# Side-chain changes in a minibinder against a Terrisporobacter protein

The target was a C-GCAxxG-C-C family protein from Terrisporobacter.

Target sequence: MNELEIKNLFEQGYNCGQVVLTYYAEKLNLDEEMALKITSGLGGGMFSGDSCGAVVAAVIAIGLKYGYYEESDLKVSKDLCTAKTLQFRHEFSEKFGSCMCKELLEYDISIPEEKEKVFASGKLLEFCPCLVKEAINILDEIL

Starting binder: QSLEERIRKHREAFLTLYYYFYFQKGMSAEEAREAALRVMKENGWEKNPDNPDEFVRNVLRKLQ

Every structure, gain and loss described here was computed rather than measured.

## The binder's first helix and its charged partners

Step 1 combined p.His10Glu, p.Leu15Lys and p.Pro49Ser. Binder Leu15 had only grazed target Gln87 and Glu91, and the other two had no lasting contact. The changes rendered the binder more potent in predicted binding, and this design became the parent, the base for further steps until bettered. Lys15 lay against target Gln87 and formed salt bridges with Glu91 and Glu141, while binder Tyr19 gained a hydrogen bond to target Glu91. Charge pairing probably helped, although Lys15 was not tested alone.

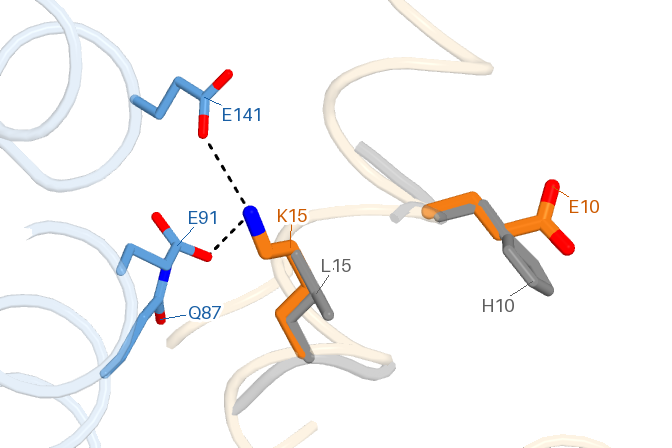
Changes p.Leu15Lys and p.His10Glu, old side chains gray and new orange, with target Gln87, Glu91 and Glu141 in blue. The close-ups each come from a single predicted structure, whose polar contacts are dashed; the text goes by what most predictions agree on, which may be fewer bonds.

Step 2, p.Glu12Asp, shortened a side chain salt-bridged to target Lys84. Here the change raised predicted binding and was kept. The bridge persisted, so the contacts did not explain the gain; perhaps the shorter acid lost less freedom on pairing.

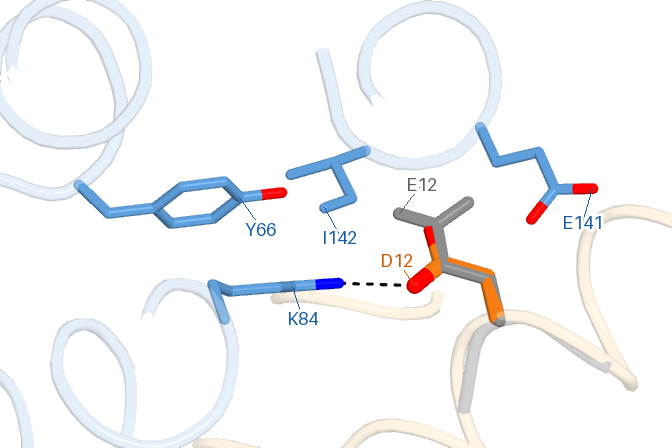
Change p.Glu12Asp with target Tyr66, Lys84 and Glu141.

## Contacts from the first and third helices

Step 3 made p.Tyr19Asn, p.Leu60Trp and p.Gln64Asp. Tyr19 had touched target Gln87, His90 and Glu91; Leu60, target Asp79 and Leu80; Gln64, target Lys75. Applied to the parent, the set strongly disfavored modelled binding. No reliable complex emerged, leaving the cause open.

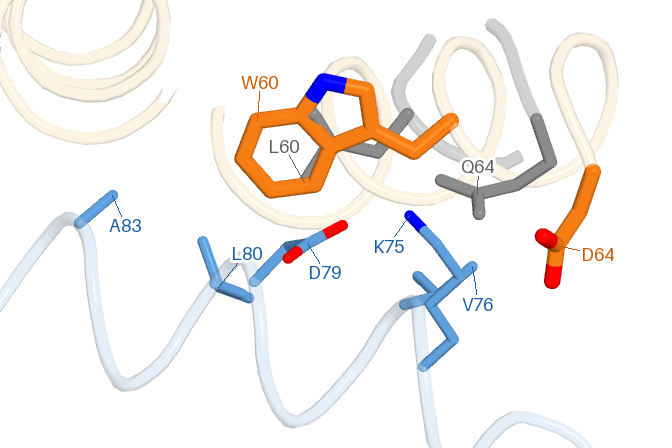
Changes p.Leu60Trp and p.Gln64Asp with target Lys75, Asp79 and Leu80.

Step 4 brought p.Asp12Glu, p.Lys15Arg and p.Arg61Gln, at residues bridged respectively to target Lys84, the Glu91/Glu141 pair and Asp73. The computed consequence was that binding worsened greatly. Arg15 lost target Glu141 and Gln61 lost target Asp73. These losses may have outweighed new bonds from Glu12 to target Gln87 and from binder Arg11 to target Glu141.

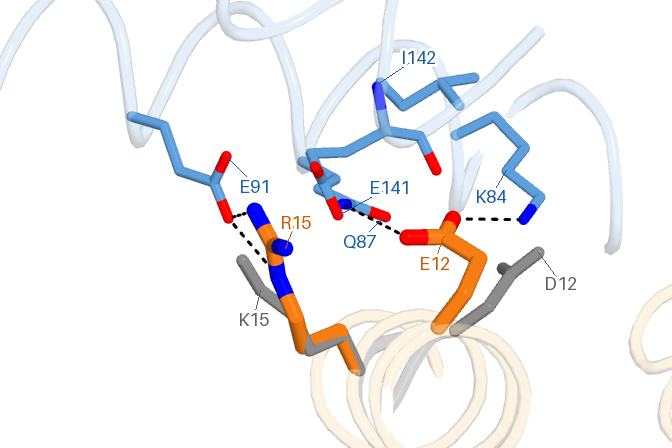
Changes p.Lys15Arg and p.Asp12Glu with target Lys84, Glu91 and Glu141.

Step 5 joined p.Lys15Arg and p.Arg61His, at two of those bridges, with p.Asp53Ala, whose aspartate had bonded to target Tyr66 and Lys84. The trio appeared to impair predicted binding. Arg15 held both glutamates, but Ala53 merely rested on Tyr66, and binder His61 and Arg57 made no bridge to target Asp73. The third helix's lost polar bonds were a plausible cause.

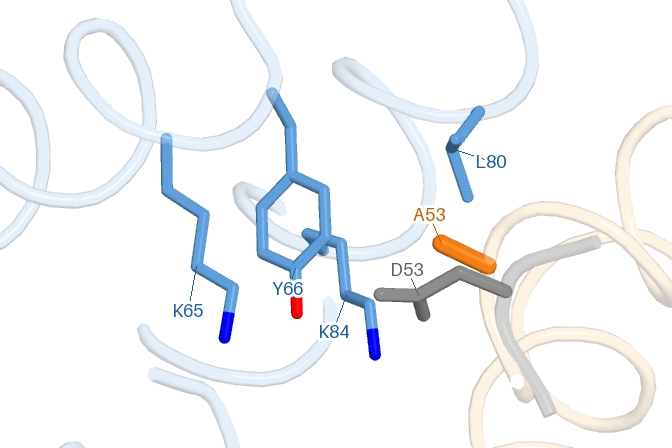
Change p.Asp53Ala with target Tyr66 and Lys84.

Step 6 comprised p.Tyr19His, p.Gln24Arg, p.Arg61Lys and p.Gln64Lys. The old residues' target partners included Glu91, the Asp79 backbone, Asp73 and Lys75, respectively. Evaluated for predicted binding, the set was highly unfavorable. Arg24 paired with target Asp79, but His19 bonded to target His90 instead of Glu91, and both bridges to Asp73 vanished, probably a poor trade.

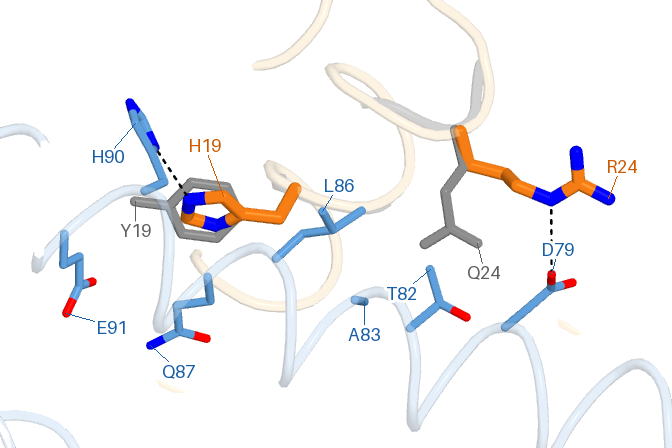
Changes p.Tyr19His and p.Gln24Arg with target Asp79, His90 and Glu91.

Step 7 made p.Tyr19Asp, p.Asp53Glu, p.Val56Ala and p.Leu60Phe. Tyr19 had bonded to target Glu91 and Asp53 to target Tyr66 and Lys84, while the other two lay by target Leu80. The changes rendered the binder far less potent in modelled binding. Its placement was uncertain, though an acid near Glu91 could have been repelled.

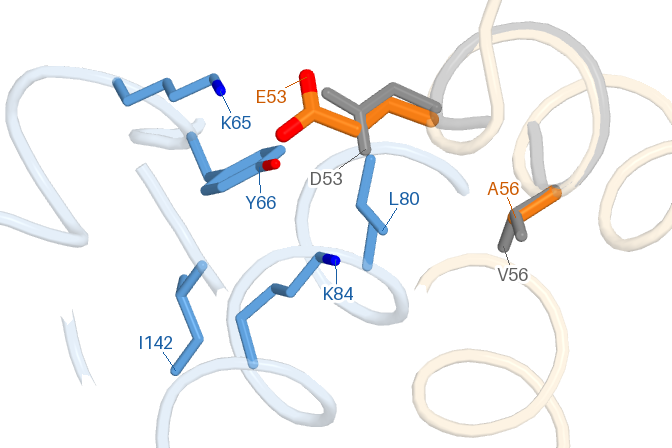
Changes p.Asp53Glu and p.Val56Ala, overlaid on the parent's pose, with target Tyr66, Leu80 and Lys84.

## Around target Leu86, His90 and Asp73

Step 8 combined p.Ser2Arg, p.Lys15Arg, p.Phe23His and p.Gln24Leu. Ser2 had no stable partner, Lys15 held the two glutamates, Phe23 covered target Leu86 and His90, and Gln24 met target Asp79 and Thr82. Here the changes sharply lowered expected binding. Contacts with target Gln87 and Glu141 from position 15, His90 from position 23 and the Asp79 backbone hydrogen bond all disappeared, and each may have mattered.

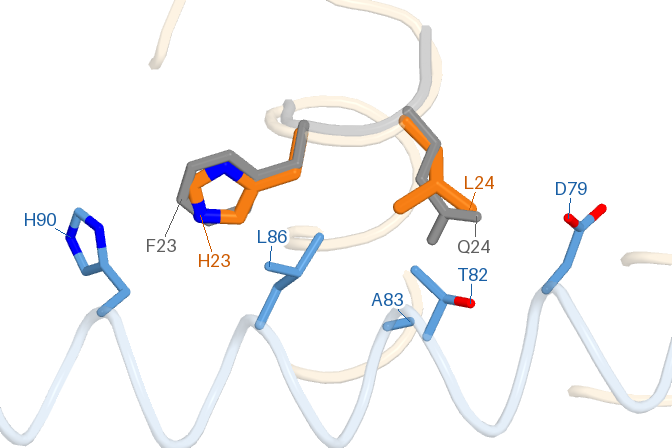
Changes p.Gln24Leu and p.Phe23His with target Asp79, Leu86 and His90.

Step 9 revisited the glutamate and Leu86/His90 contacts with p.Lys15Gln and p.Phe23Arg, and added p.Arg57Lys. Arg57 had bridged to target Asp73, hydrogen-bonded to Ser77 and lain across Val76 and Leu80. Applied to the parent, these changes heavily disfavored predicted binding. No dependable structure was available to show why.

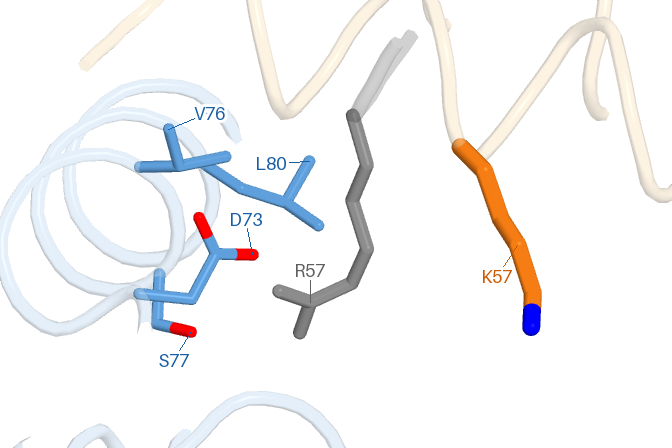
Change p.Arg57Lys, overlaid on the parent's pose, with target Asp73 and Ser77.

Step 10, p.Phe23Leu alone, replaced the ring resting on target Leu86 and His90. As a consequence, computed binding worsened greatly. The binder could not be placed reliably, suggesting that hydrophobicity alone was insufficient here.

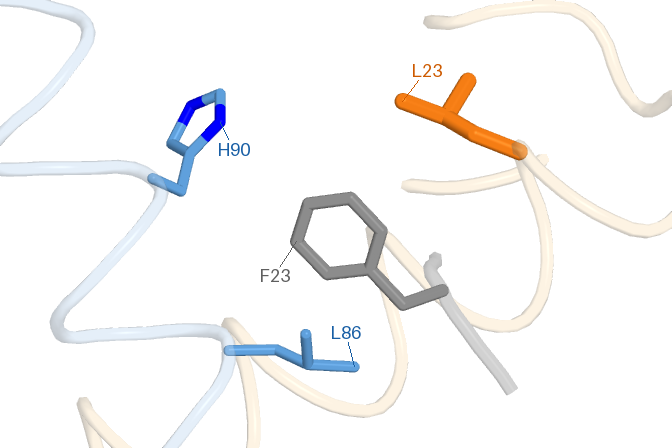
Change p.Phe23Leu, overlaid on the parent's pose, with target Leu86 and His90.

Step 11 introduced p.Asp53Phe, p.Arg57His and p.Leu60His, at residues that had engaged target Lys84, Asp73 and Asp79, respectively. They appeared to impair modelled binding severely. All three new rings touched target Leu80, but the salt bridges from positions 53 and 57 were gone. Packing apparently did not replace charge pairing.

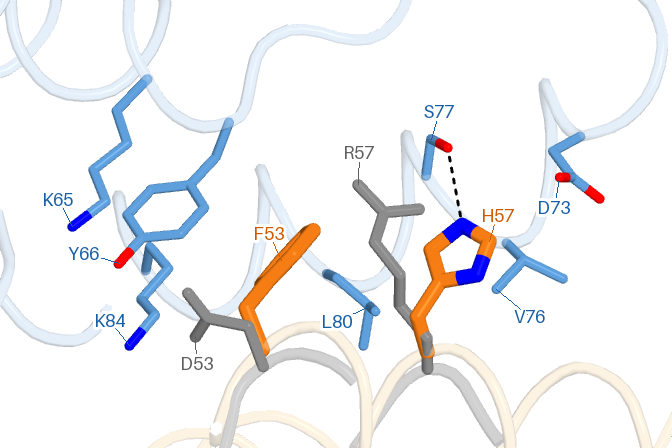
Changes p.Arg57His and p.Asp53Phe with target Tyr66, Asp73, Leu80 and Lys84.

Step 12, p.Phe23Ile, returned to the ring on target Leu86 and His90. The verdict on predicted binding was strongly unfavorable. Ile23 touched both, yet binder Tyr19 and Gln24 lost their hydrogen bonds and Arg57 its salt bridge. The branched side chain may have seated the binder differently from the flat ring.

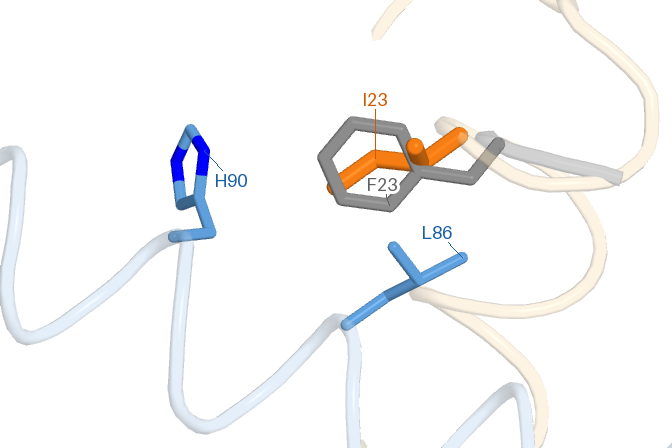
Change p.Phe23Ile with target Leu86 and His90.

Step 13 repeated p.Lys15Arg, p.Phe23His and p.Gln24Leu at the contacts described in step 8, adding p.Ala29Glu at a site with no regular partner. This rendered the binder less potent in computed binding. Arg15 kept both glutamates and binder Arg11 reached target Glu141, perhaps explaining a smaller loss than in step 8. His23 still missed target His90, and Leu24 lacked the backbone bond.

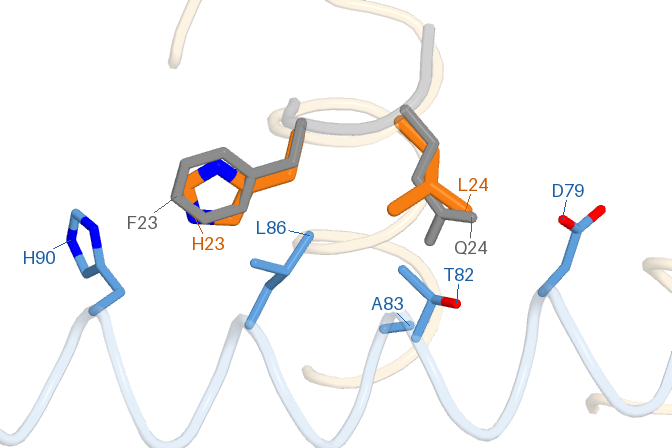
Changes p.Gln24Leu and p.Phe23His with target Asp79, Thr82 and Leu86.

Step 14 made p.Thr16His, p.Tyr19His, p.Arg61Asp and p.Gln64Trp, where the old residues had contacted target Lys84, Glu91, Asp73 and Lys75, respectively. Here the changes lowered predicted binding steeply. No trustworthy arrangement resulted; repulsion between binder Asp61 and target Asp73 was one possibility.

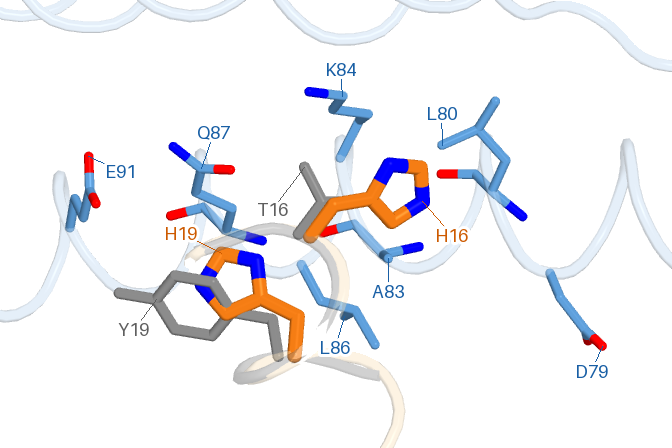
Changes p.Thr16His and p.Tyr19His, overlaid on the parent's pose, with target Lys84, Gln87 and Glu91.

Step 15, p.Arg57Asp, reversed the charge of the residue spanning target Asp73, Val76, Ser77 and Leu80. Applied to the parent, it strongly disfavored expected binding. Only the Leu80 contact survived. Aspartate was probably too short, and its charge unsuited to Asp73.

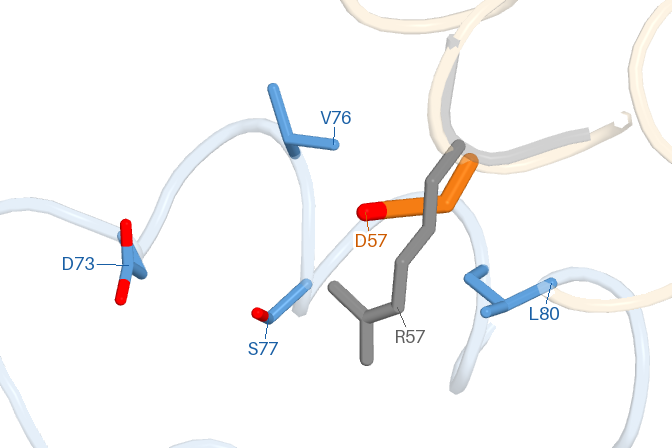
Change p.Arg57Asp with target Asp73, Val76, Ser77 and Leu80.

## Around target Lys84 and the C-terminus

Step 16 combined p.Leu3Glu, p.Asp12Lys, p.Tyr22Leu and p.Arg33Ala. Only Asp12 had a persistent partner, target Lys84. The predicted consequence was that binding improved, and all four changes entered the parent. Lys12 gave up that bridge and hydrogen-bonded to the backbone of target Ile142 and Leu143, despite the like charge of target Lys65 nearby. Its long reach to the target's C-terminus may have helped, but the other changes could also have contributed.

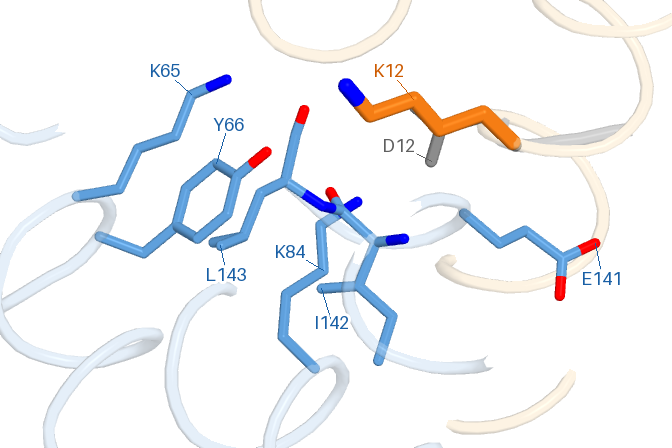
Change p.Asp12Lys with target Lys65, Lys84, Ile142 and Leu143.

Step 17 made p.Lys12Ser, p.Thr16Leu, p.Tyr20Trp and p.Gln24Leu. Lys12 had held the target's C-terminus, Thr16 had hydrogen-bonded to target Lys84, and the other two had met target Asp79. The set appeared to impair computed binding greatly. Leu16 nestled against target Leu80, Ala83 and Lys84, and Trp20 bonded to target Asp79. However, positions 12, 16 and 24 lost their hydrogen bonds and binder Leu60 its packing, which likely cost more.

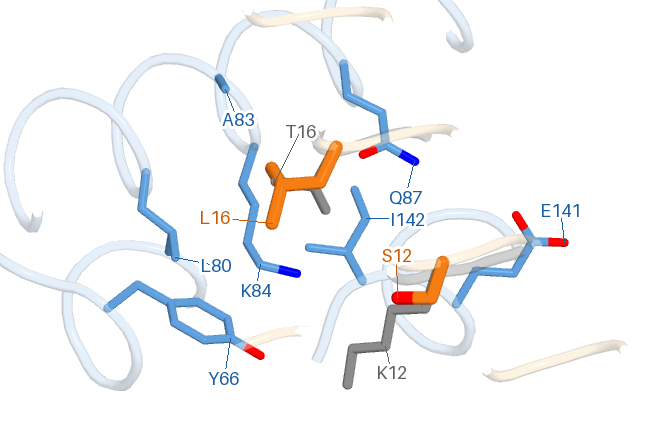
Changes p.Thr16Leu and p.Lys12Ser with target Leu80, Lys84 and Ile142.

Step 18 brought p.Lys12Ser, p.Lys15Arg, p.Thr16Phe and p.Gln24His, at residues bonded respectively to the target's C-terminus, glutamate pair, Lys84 and Asp79 backbone. Assessed for predicted binding, the set was very unfavorable. Without a credible bound structure, no single change could be blamed.

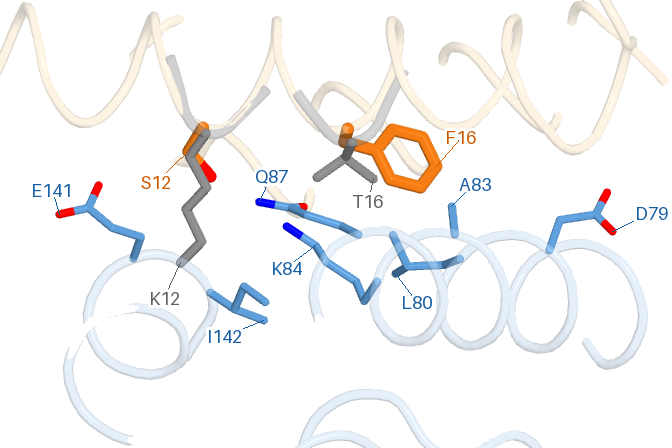
Changes p.Thr16Phe and p.Lys12Ser with target Ala83, Lys84 and Ile142.

## The interface as a whole

The best design came from step 16, with predicted binding far better than at the start. It carried p.Leu3Glu, p.His10Glu, p.Glu12Lys, p.Leu15Lys, p.Tyr22Leu, p.Arg33Ala and p.Pro49Ser.

Final binder: QSEEERIRKERKAFKTLYYYFLFQKGMSAEEAAEAALRVMKENGWEKNSDNPDEFVRNVLRKLQ

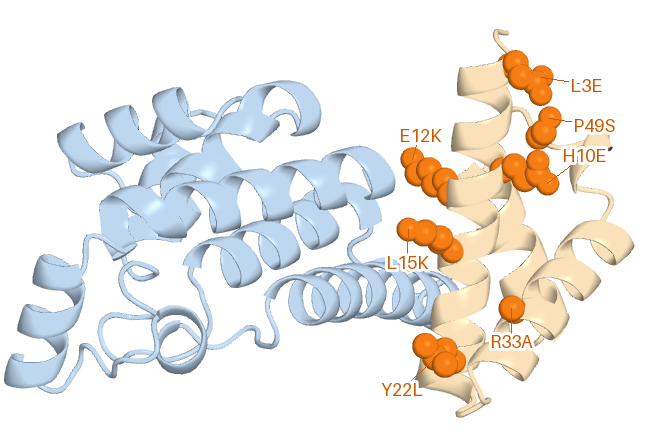
The final complex, target pale blue and binder pale orange, with side chains that differ from the start as orange spheres.

The predictions favored aromatic packing flanked by polar bonds. Single changes gave the clearest support to binder Phe23, against target Leu86 and His90, and to the long, positive Arg57, reaching target Asp73 and Ser77. At binder position 12, aspartate outdid glutamate as a partner for target Lys84, although the best design used lysine to reach the target's C-terminal backbone.

With less certainty, since the changes came in groups, the predictions favored lysine at 15 for target Glu91 and Glu141, and hydrogen bonding from binder Thr16, Tyr19 and Gln24. On the third helix they favored an acid at 53 for target Tyr66 and Lys84, leucine at 60 against target Leu80, and arginine at 61 for target Asp73. They argued against leucine or isoleucine at 23, an acid at 57, and combinations that traded salt bridges and hydrogen bonds for hydrophobic bulk.